The site on this HD-GYP domain-containing protein, from an unclassified Acidobacteriota bacterium, poses a mixed chemical problem. Its helices expose valines, leucines and alanines, but glutamates and arginines sit right beside them and in an adjoining loop. A binder has to cover the nonpolar surface without burying those charges unpaired.

Target sequence: MVPGADPEAVADEQRRAHQLRVVVDLTCAVLRQGRLRRAEAEELVAATRRRALELFPGKEDVFDLVLAPRFARLLEEFVRPRDGARVLPFRRR

Starting nanobody sequence: AVQLQASGGGFVQPGGSLRLSCAASGFTFSIYAMGWFRQAPGKEREFVSAIYPFIDYTYYADSVKGRFTISRDNSKNTVYLQMNSLRAEDTATYYCAATRGVRVRREEDYDYWGQGTQVTVSS

The predicted pose of the binder on its target:
């Protein structure tokens, strides 16, 4: 414990960290549903970024290095490409 | 007791605007997604719009996209639907609803429902 730390500032940071985890978990759950078109999913990720930076102003680099790659992978796995790329018909499920 | 009180409906000319409100009580509003549905006489209830908690992400039925805007104010426990460029086919009873789930387009997944407010668009 750091001497002189403001208990209210520490509690506020912990509340904001918890809120960010909830926001990220919600975004991941919505993306994993596979029901968004690509543009809608990109809007969700952009909204998530805005909310994250409201909770932690000035942390753009952290978001872009840590969270954005995770969302990019979810978009690739669960969201249809914008141009409608197709699996060849000879493939089995 | 859970309540969702929808208001702001009325009679309006085509091309006109209305703003619906839905005041919530009896549950933790800030953790719920809020949705609007509508039902015209003789038709099935259909999805109109929804807004997720936490991130203010919004989703719209294609028929209203660009004309309607959903918003929420957690400090007032209220969700809004701004309806612009209204058309005769927008005539319906509009219902607000609340869900903790992520599937916001399916009326079956909503836990709480308001009584509705009538919107009538006619010349």
């Amino acid at each position: 414990m750091v001497p002189g730390a403001d208990p209210e500032a520490v509690a506020d940071e912990q509340r904001r960290a918890h809120q960010l985890r909830v926001v990220v978990d919600l975004t991941c759950a919505v993306l994993r549903q596979g029901r968004l078109r690509r543009a809608e999913a990109e809007e969700l990720v952009a909204a998530t970024r805005r909310r994250a930076l409201e909770l932690f102003p000035g942390k753009e680099d952290v978001f872009d290095l840590v969270l954005a790659p995770r969302f990019a992978r979810l978009l690739e796995e669960f969201v249809r490409p914008r141009d409608g790329a197709r699996v060849l018909p000879f493939r089995r499920r | 007791a859970v309540q969702l009180q929808a208001s702001g409906g009325g009679f309006v000319q085509p091309g006109g605007s209305l703003r619906l409100s839905c005041a919530a009580s009896g549950f933790t509003f800030s953790i719920y997604a809020m949705g609007w549905f509508r039902q015209a006489p003789g038709k099935e209830r259909e999805f109109v719009s929804a807004i997720y908690p936490f991130i203010d992400y919004t989703y719209y039925a294609d028929s209203v996209k660009g004309r309607f805007t959903i918003s929420r104010d957690n400090s007032k426990n209220t969700v809004y639907l701004q309806m612009n460029s209204l058309r005769a086919e927008d005539t319906a009873t509009y219902y607000c609803a609340a869900t903790r789930g992520v599937r916001v387009r399916r009326e079956e997944d909503y836990d709480y429902w308001g009584q509705g407010t009538q919107v009538t668009v006619s010349s």

All structures and binding outcomes here come from computational prediction, and none is measured. Residues are numbered sequentially along each chain, and each mutant is compared with its parent, the best design up to that point.

At the start, the binder's CDR2 lies across the helices: Y52 against target L26 and V30, F54 against V22, I55 against V23, L26 and R51, Y57 against E43 and L44, and Y59 against E40. In CDR3, V102 meets target A29, V30 and Q33, while R105 hydrogen-bonds to the backbone of target R35. Framework D62 and K65 form salt bridges with target R37 and E40, respectively.

The first mutant combines P53->W, I55->L and Y57->T in CDR2, and predicted affinity decreases sharply. It has no reliable pose, so we can only reason from the parent. Threonine probably cannot reach the target E40 backbone, to which Y57 hydrogen-bonds, and tryptophan adds bulk where proline only grazes target L26.

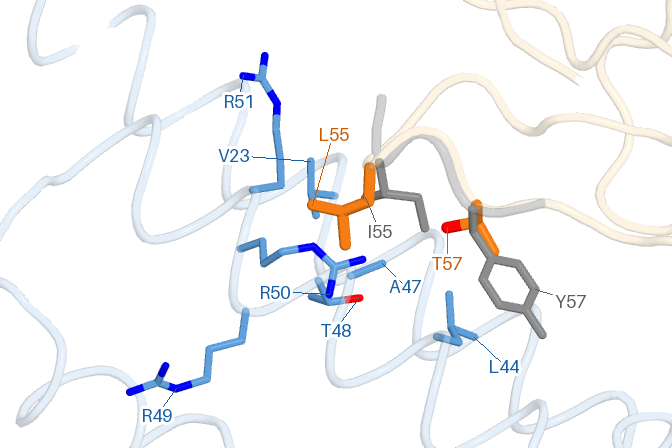
I55->L and Y57->T are laid onto the parent's pose near target V23, L44 and R51, with old side chains gray, new ones orange and target residues blue. In every panel, a dashed line is a polar contact in that particular model; the description keeps to bonds found in a majority of the models.

With Y52->G, I55->Q and R105->Q, the mutant scores far below the parent and cannot be placed with confidence. Glycine removes the ring covering target L26 and V30, and glutamine at 55 brings an amide to nonpolar V23 and L26. Either could be costly, and the change at 105 cannot be separated from them.

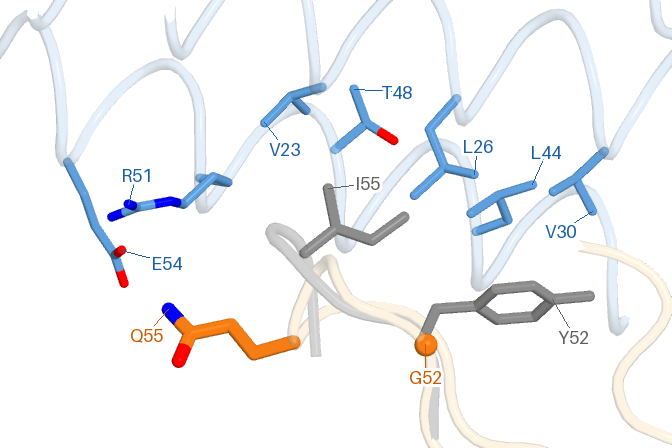
I55->Q and Y52->G are overlaid on the parent's pose beside target V23, L26, V30 and R51.

For Y52->W, Y57->E and V102->I, the predicted effect is strongly negative, and no dependable complex emerges. Two side chains grow where the parent already touches the target, and glutamate at 57 would face target E40 and E43, so crowding and repulsion are both plausible.

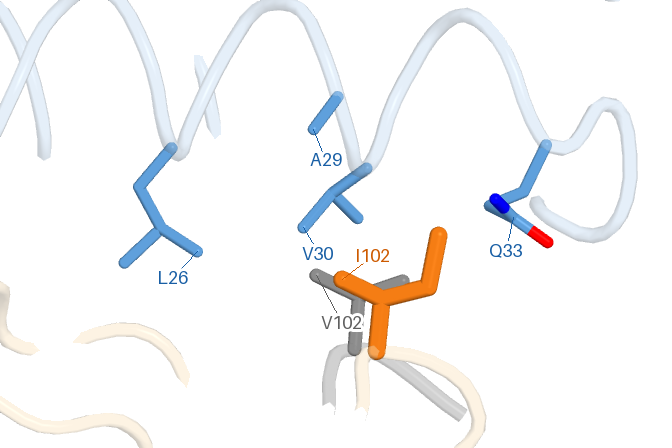
V102->I is shown on the parent's pose with target L26, A29, V30 and Q33.

Combining Y52->T, Y59->N and R103->L gives what is expected to be a much weaker binder. Its placement is uncertain, but short polar side chains seem poor substitutes for the two rings that rest on target L26, V30 and E40.

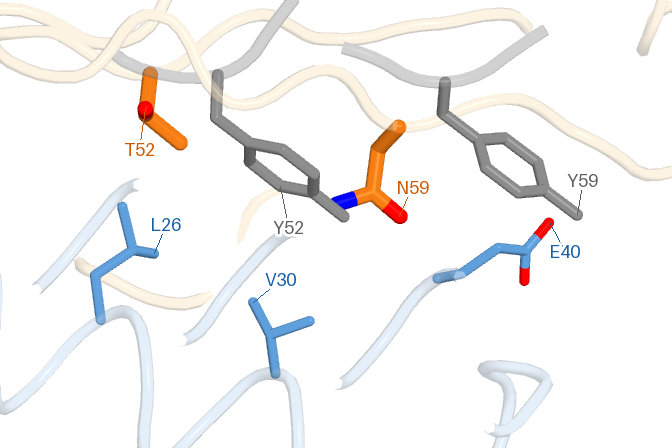
Y52->T and Y59->N appear with target L26, V30 and E40.

Under Y57->A, R103->P and R105->N, the modelled interface deteriorates badly, leaving no trustworthy pose. Alanine gives up the ring lying on target E43 and L44, while proline may distort CDR3 near the target loop.

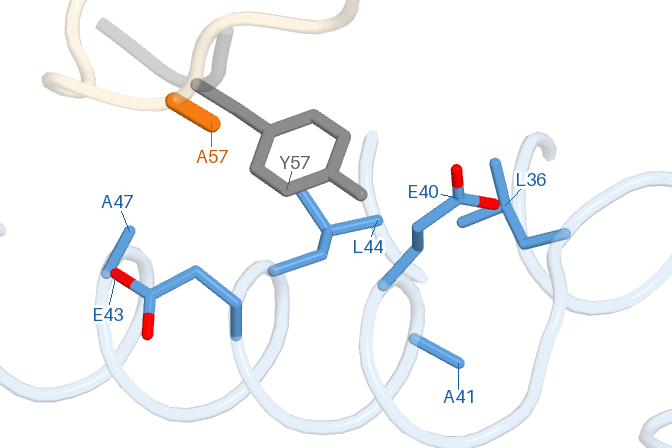
Y57->A is shown among target L36, E40, E43 and L44.

With R103->N alone, predicted affinity increases. The CDR3 arginine only brushes target Q33, whereas asparagine settles against target R35. Binder Y57 also gains target A47, and binder R105 no longer sits close to the like charge of R35. Removing a positive charge beside this arginine-bearing loop probably helps. This mutant becomes the parent.

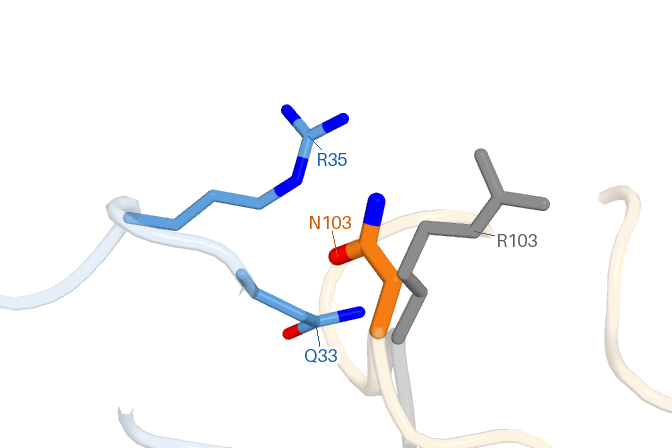
R103->N is shown beside target Q33 and R35.

The pair Y52->R and F54->H scores far below the new parent, with no convincing binding mode. Both original rings lie on hydrocarbon, at target V22, L26 and V30, which would offer little compensation for stripping water from a charged or polar group.

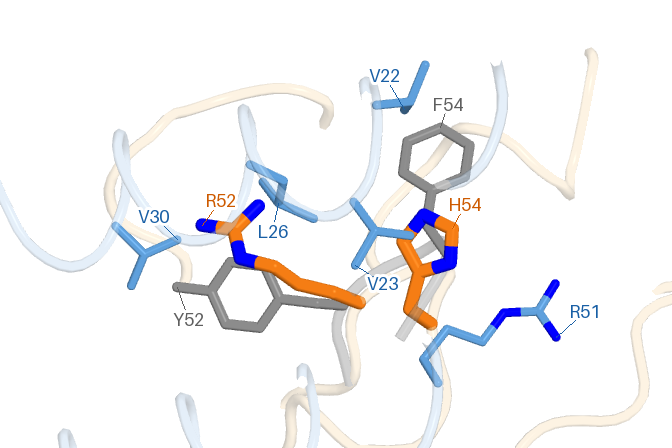
F54->H and Y52->R are laid onto the parent's pose near target V22, L26, V30 and R51.

N103->Y has a negative predicted effect. Tyrosine still touches target R35, but binder R105 loses its hydrogen bond to that residue's backbone, and Y57 loses target A47. The larger ring seems to fit only at the expense of other contacts, so N103 stays.

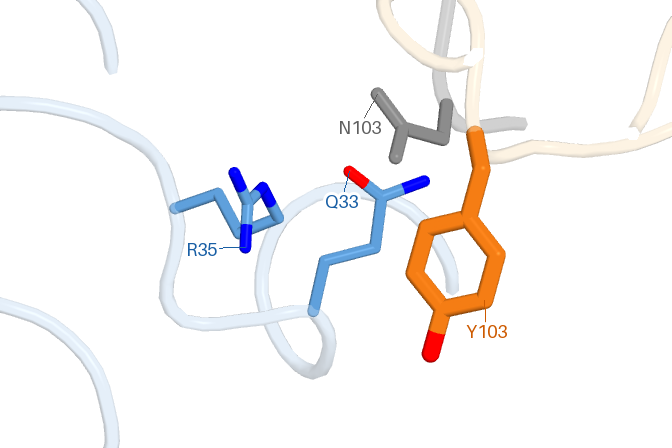
N103->Y appears next to target Q33 and R35.

Predicted affinity decreases steeply with F54->E, Y57->I and N103->E, and the pose is unresolved. Glutamate at 103 might suit target R35, but the same mutant puts a carboxylate by target V22 and removes two CDR2 rings, which could swamp any benefit.

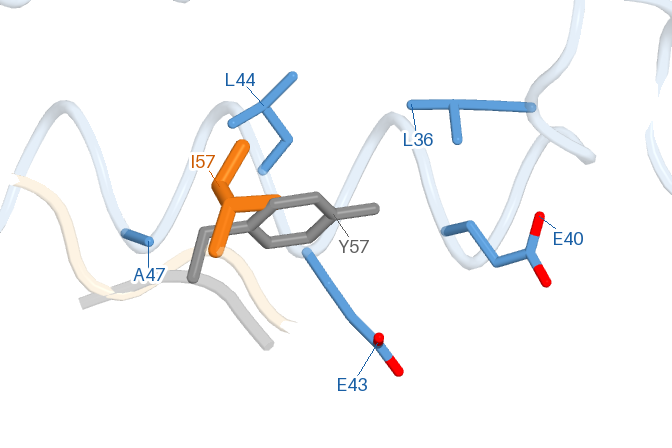
Y57->I is overlaid on the parent's pose among target L36, E40, E43, L44 and A47.

With Y57->F, T58->A and R105->W, the modelled interface improves. Without its hydroxyl, residue 57 gives up the hydrogen bond to target E40. It also leaves A47, but keeps E43 and L44 and gains L36. W105 trades a backbone hydrogen bond for packing against target Q33 and R35, while residue 58 makes no consistent contact in either form. Added packing may outweigh the lost bonds, though no single mutation can take the credit. All three carry forward.

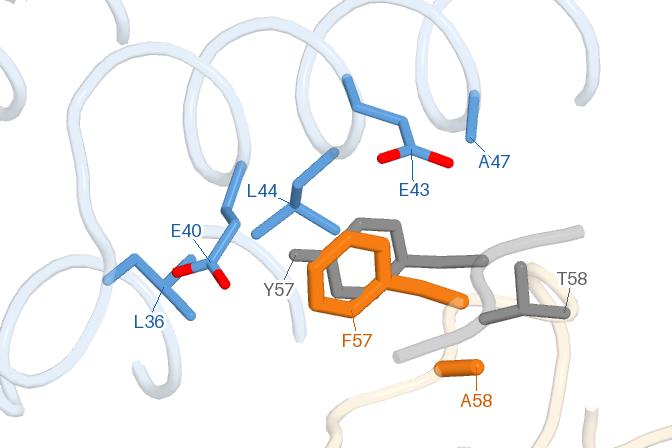
Y57->F and T58->A are shown with target L36, E40, E43 and L44.

The mutant carrying Y52->F, F57->Y and Y59->I is expected to be a stronger binder. F52 adds target L44 to L26 and V30, Y57 recovers the E40 backbone bond while leaving L36, and residue 59 moves from target L36 to V30. The whole binder shifts, bringing F54 onto target Q19 and V23 and V102 onto D25. In exchange, binder I55 leaves L26, W105 leaves R35, and the D62 salt bridge to R37 opens. Broader coverage of the helices may explain the gain, and this is now the parent.

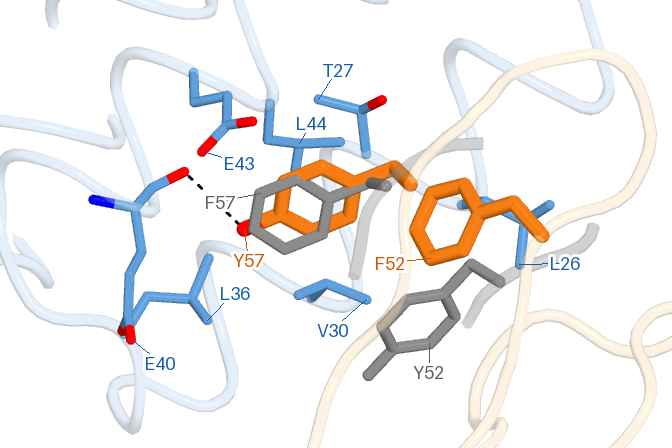
F57->Y and Y52->F appear with target L26, V30, E40, E43 and L44.

The single reversion F52->Y scores below that parent. Residue 52 loses target L44, and the pose shifts again, undoing the new contacts of F54 and V102. Binder I55 regains target L26, V102 reaches V30 and the D62 salt bridge returns, without making up the difference. The hydroxyl alone is the variable here, and it is probably unwelcome among the target's leucines and valine. F52 is kept.

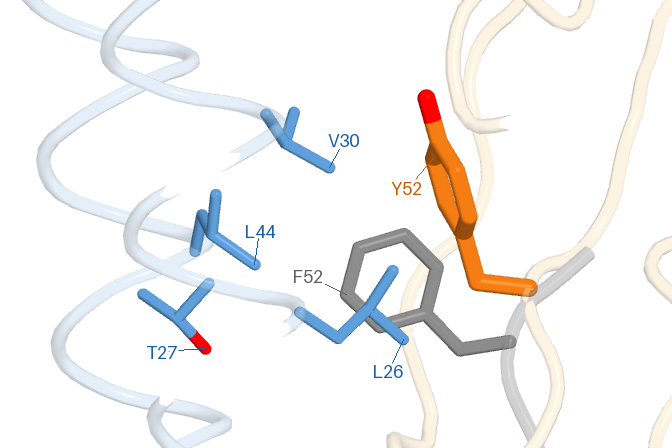
F52->Y is shown against target L26, T27, V30 and L44.

For I55->V, R100->I and V104->K, the predicted effect is heavily negative, with no credible docking. Valine shortens a side chain that touches target V23 and R51, and lysine brings charge near target L26. Binder R100 has no steady contact, so the contacts say nothing about its part.

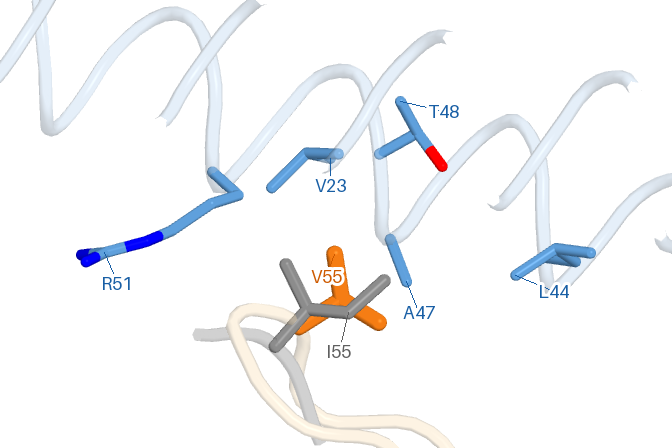
I55->V appears with target V23, L44, A47 and R51.

The modelled interface deteriorates severely with F52->L, I55->R and R100->S. No pose can be trusted, but arginine at 55 would lie between hydrophobic target V23 and positively charged R51, and leucine may cover less of L26, V30 and L44 than the ring does.

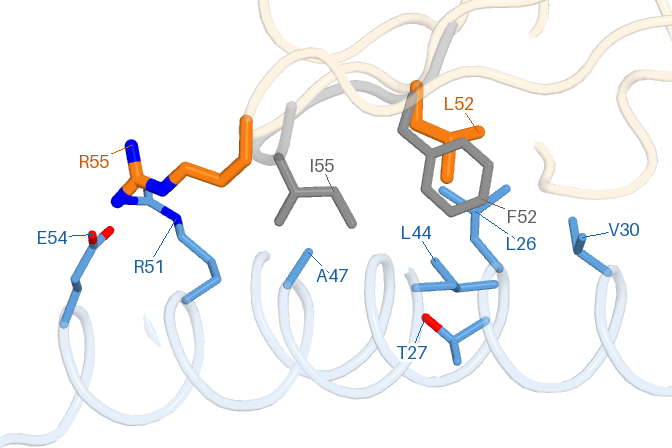
I55->R and F52->L are laid onto the parent's pose near target L26, V30, L44 and R51.

With Y57->F and W105->R together, predicted affinity increases. F57 exchanges the backbone hydrogen bond for packing on target L36 and E40, retaining E43 and L44. Residue 105 leaves target A29, V30 and Q33 to form a salt bridge with E40, despite the nearby positive charge of R37. As the pose shifts, binder I55 gains target L26 and A47 and I59 gains L36, while F52 loses L26 and L44 and F54 loses Q19. Either the new packing or the ion pair could be responsible, and both mutations are retained.

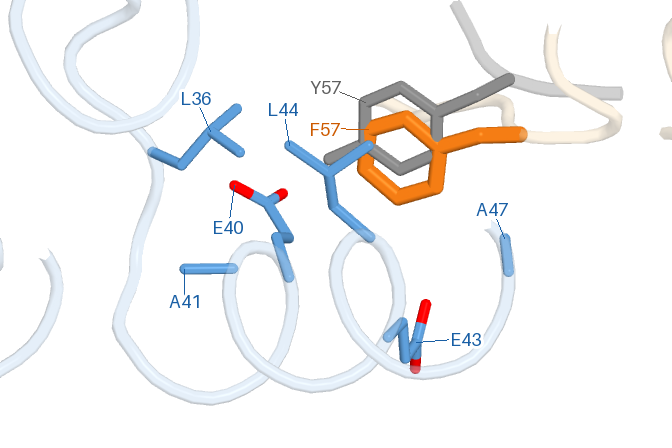
Y57->F is shown among target L36, E40, E43, L44 and A47.

F52->D on its own is expected to make a far weaker binder, and it yields no reliable complex. Although target V30 is now the ring's only steady partner, the position evidently still matters, most likely because a short carboxylate cannot cover that nonpolar surface and is costly to bury.

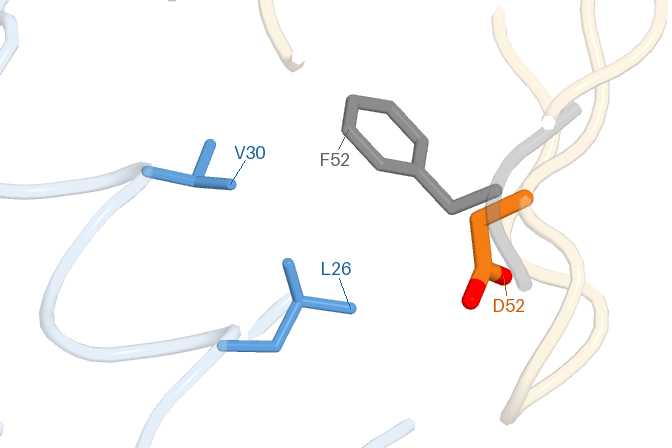
F52->D appears beside target L26 and V30.

The best design overall is therefore the parent produced by Y57->F and W105->R. It scores far above the start, has a confidently modelled interface, and differs from the start by Y52->F, Y57->F, T58->A, Y59->I and R103->N.

Final sequence: AVQLQASGGGFVQPGGSLRLSCAASGFTFSIYAMGWFRQAPGKEREFVSAIFPFIDFAIYADSVKGRFTISRDNSKNTVYLQMNSLRAEDTATYYCAATRGVNVRREEDYDYWGQGTQVTVSS

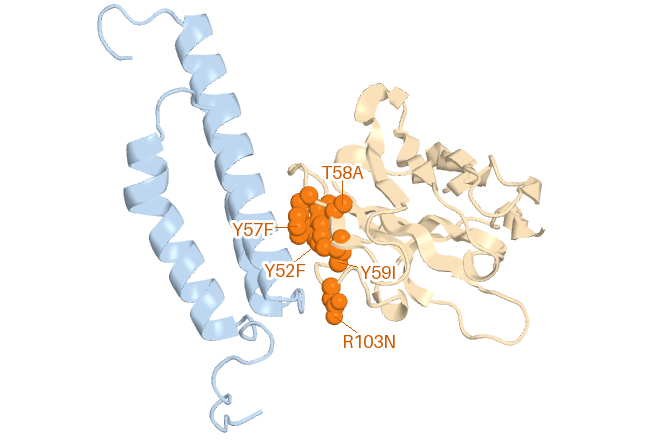
The final complex is shown with the target pale blue, the binder pale orange and the side chains that differ from the start as orange spheres.

For this target, the predictions favor a hydrophobic CDR2 spread across the helices: F52 on target V30, P53 on L26, F54 on V22, I55 on V23, L26 and A47, F57 on L36, E40, E43 and L44, and I59 on L36 and E40. The evidence is cleanest at binder position 52, where phenylalanine scores above tyrosine and far above aspartate. At 57, both phenylalanine and tyrosine occur in improved mutants, suggesting that the ring matters more than the hydroxyl. Support for P53, F54, I55 and I59 is less direct, because they change only in combinations.

Around that core, the predictions favor nonpolar V102 against target A29, V30 and Q33, and a small neutral amide at 103, in preference to arginine or tyrosine, against target G34 and R35. Charged side chains fit where they have partners, binder D62 with target R37 and binder R105 with target E40. The changes to avoid are putting charged or strongly polar groups on the hydrophobic patch and removing the CDR2 rings that cover it.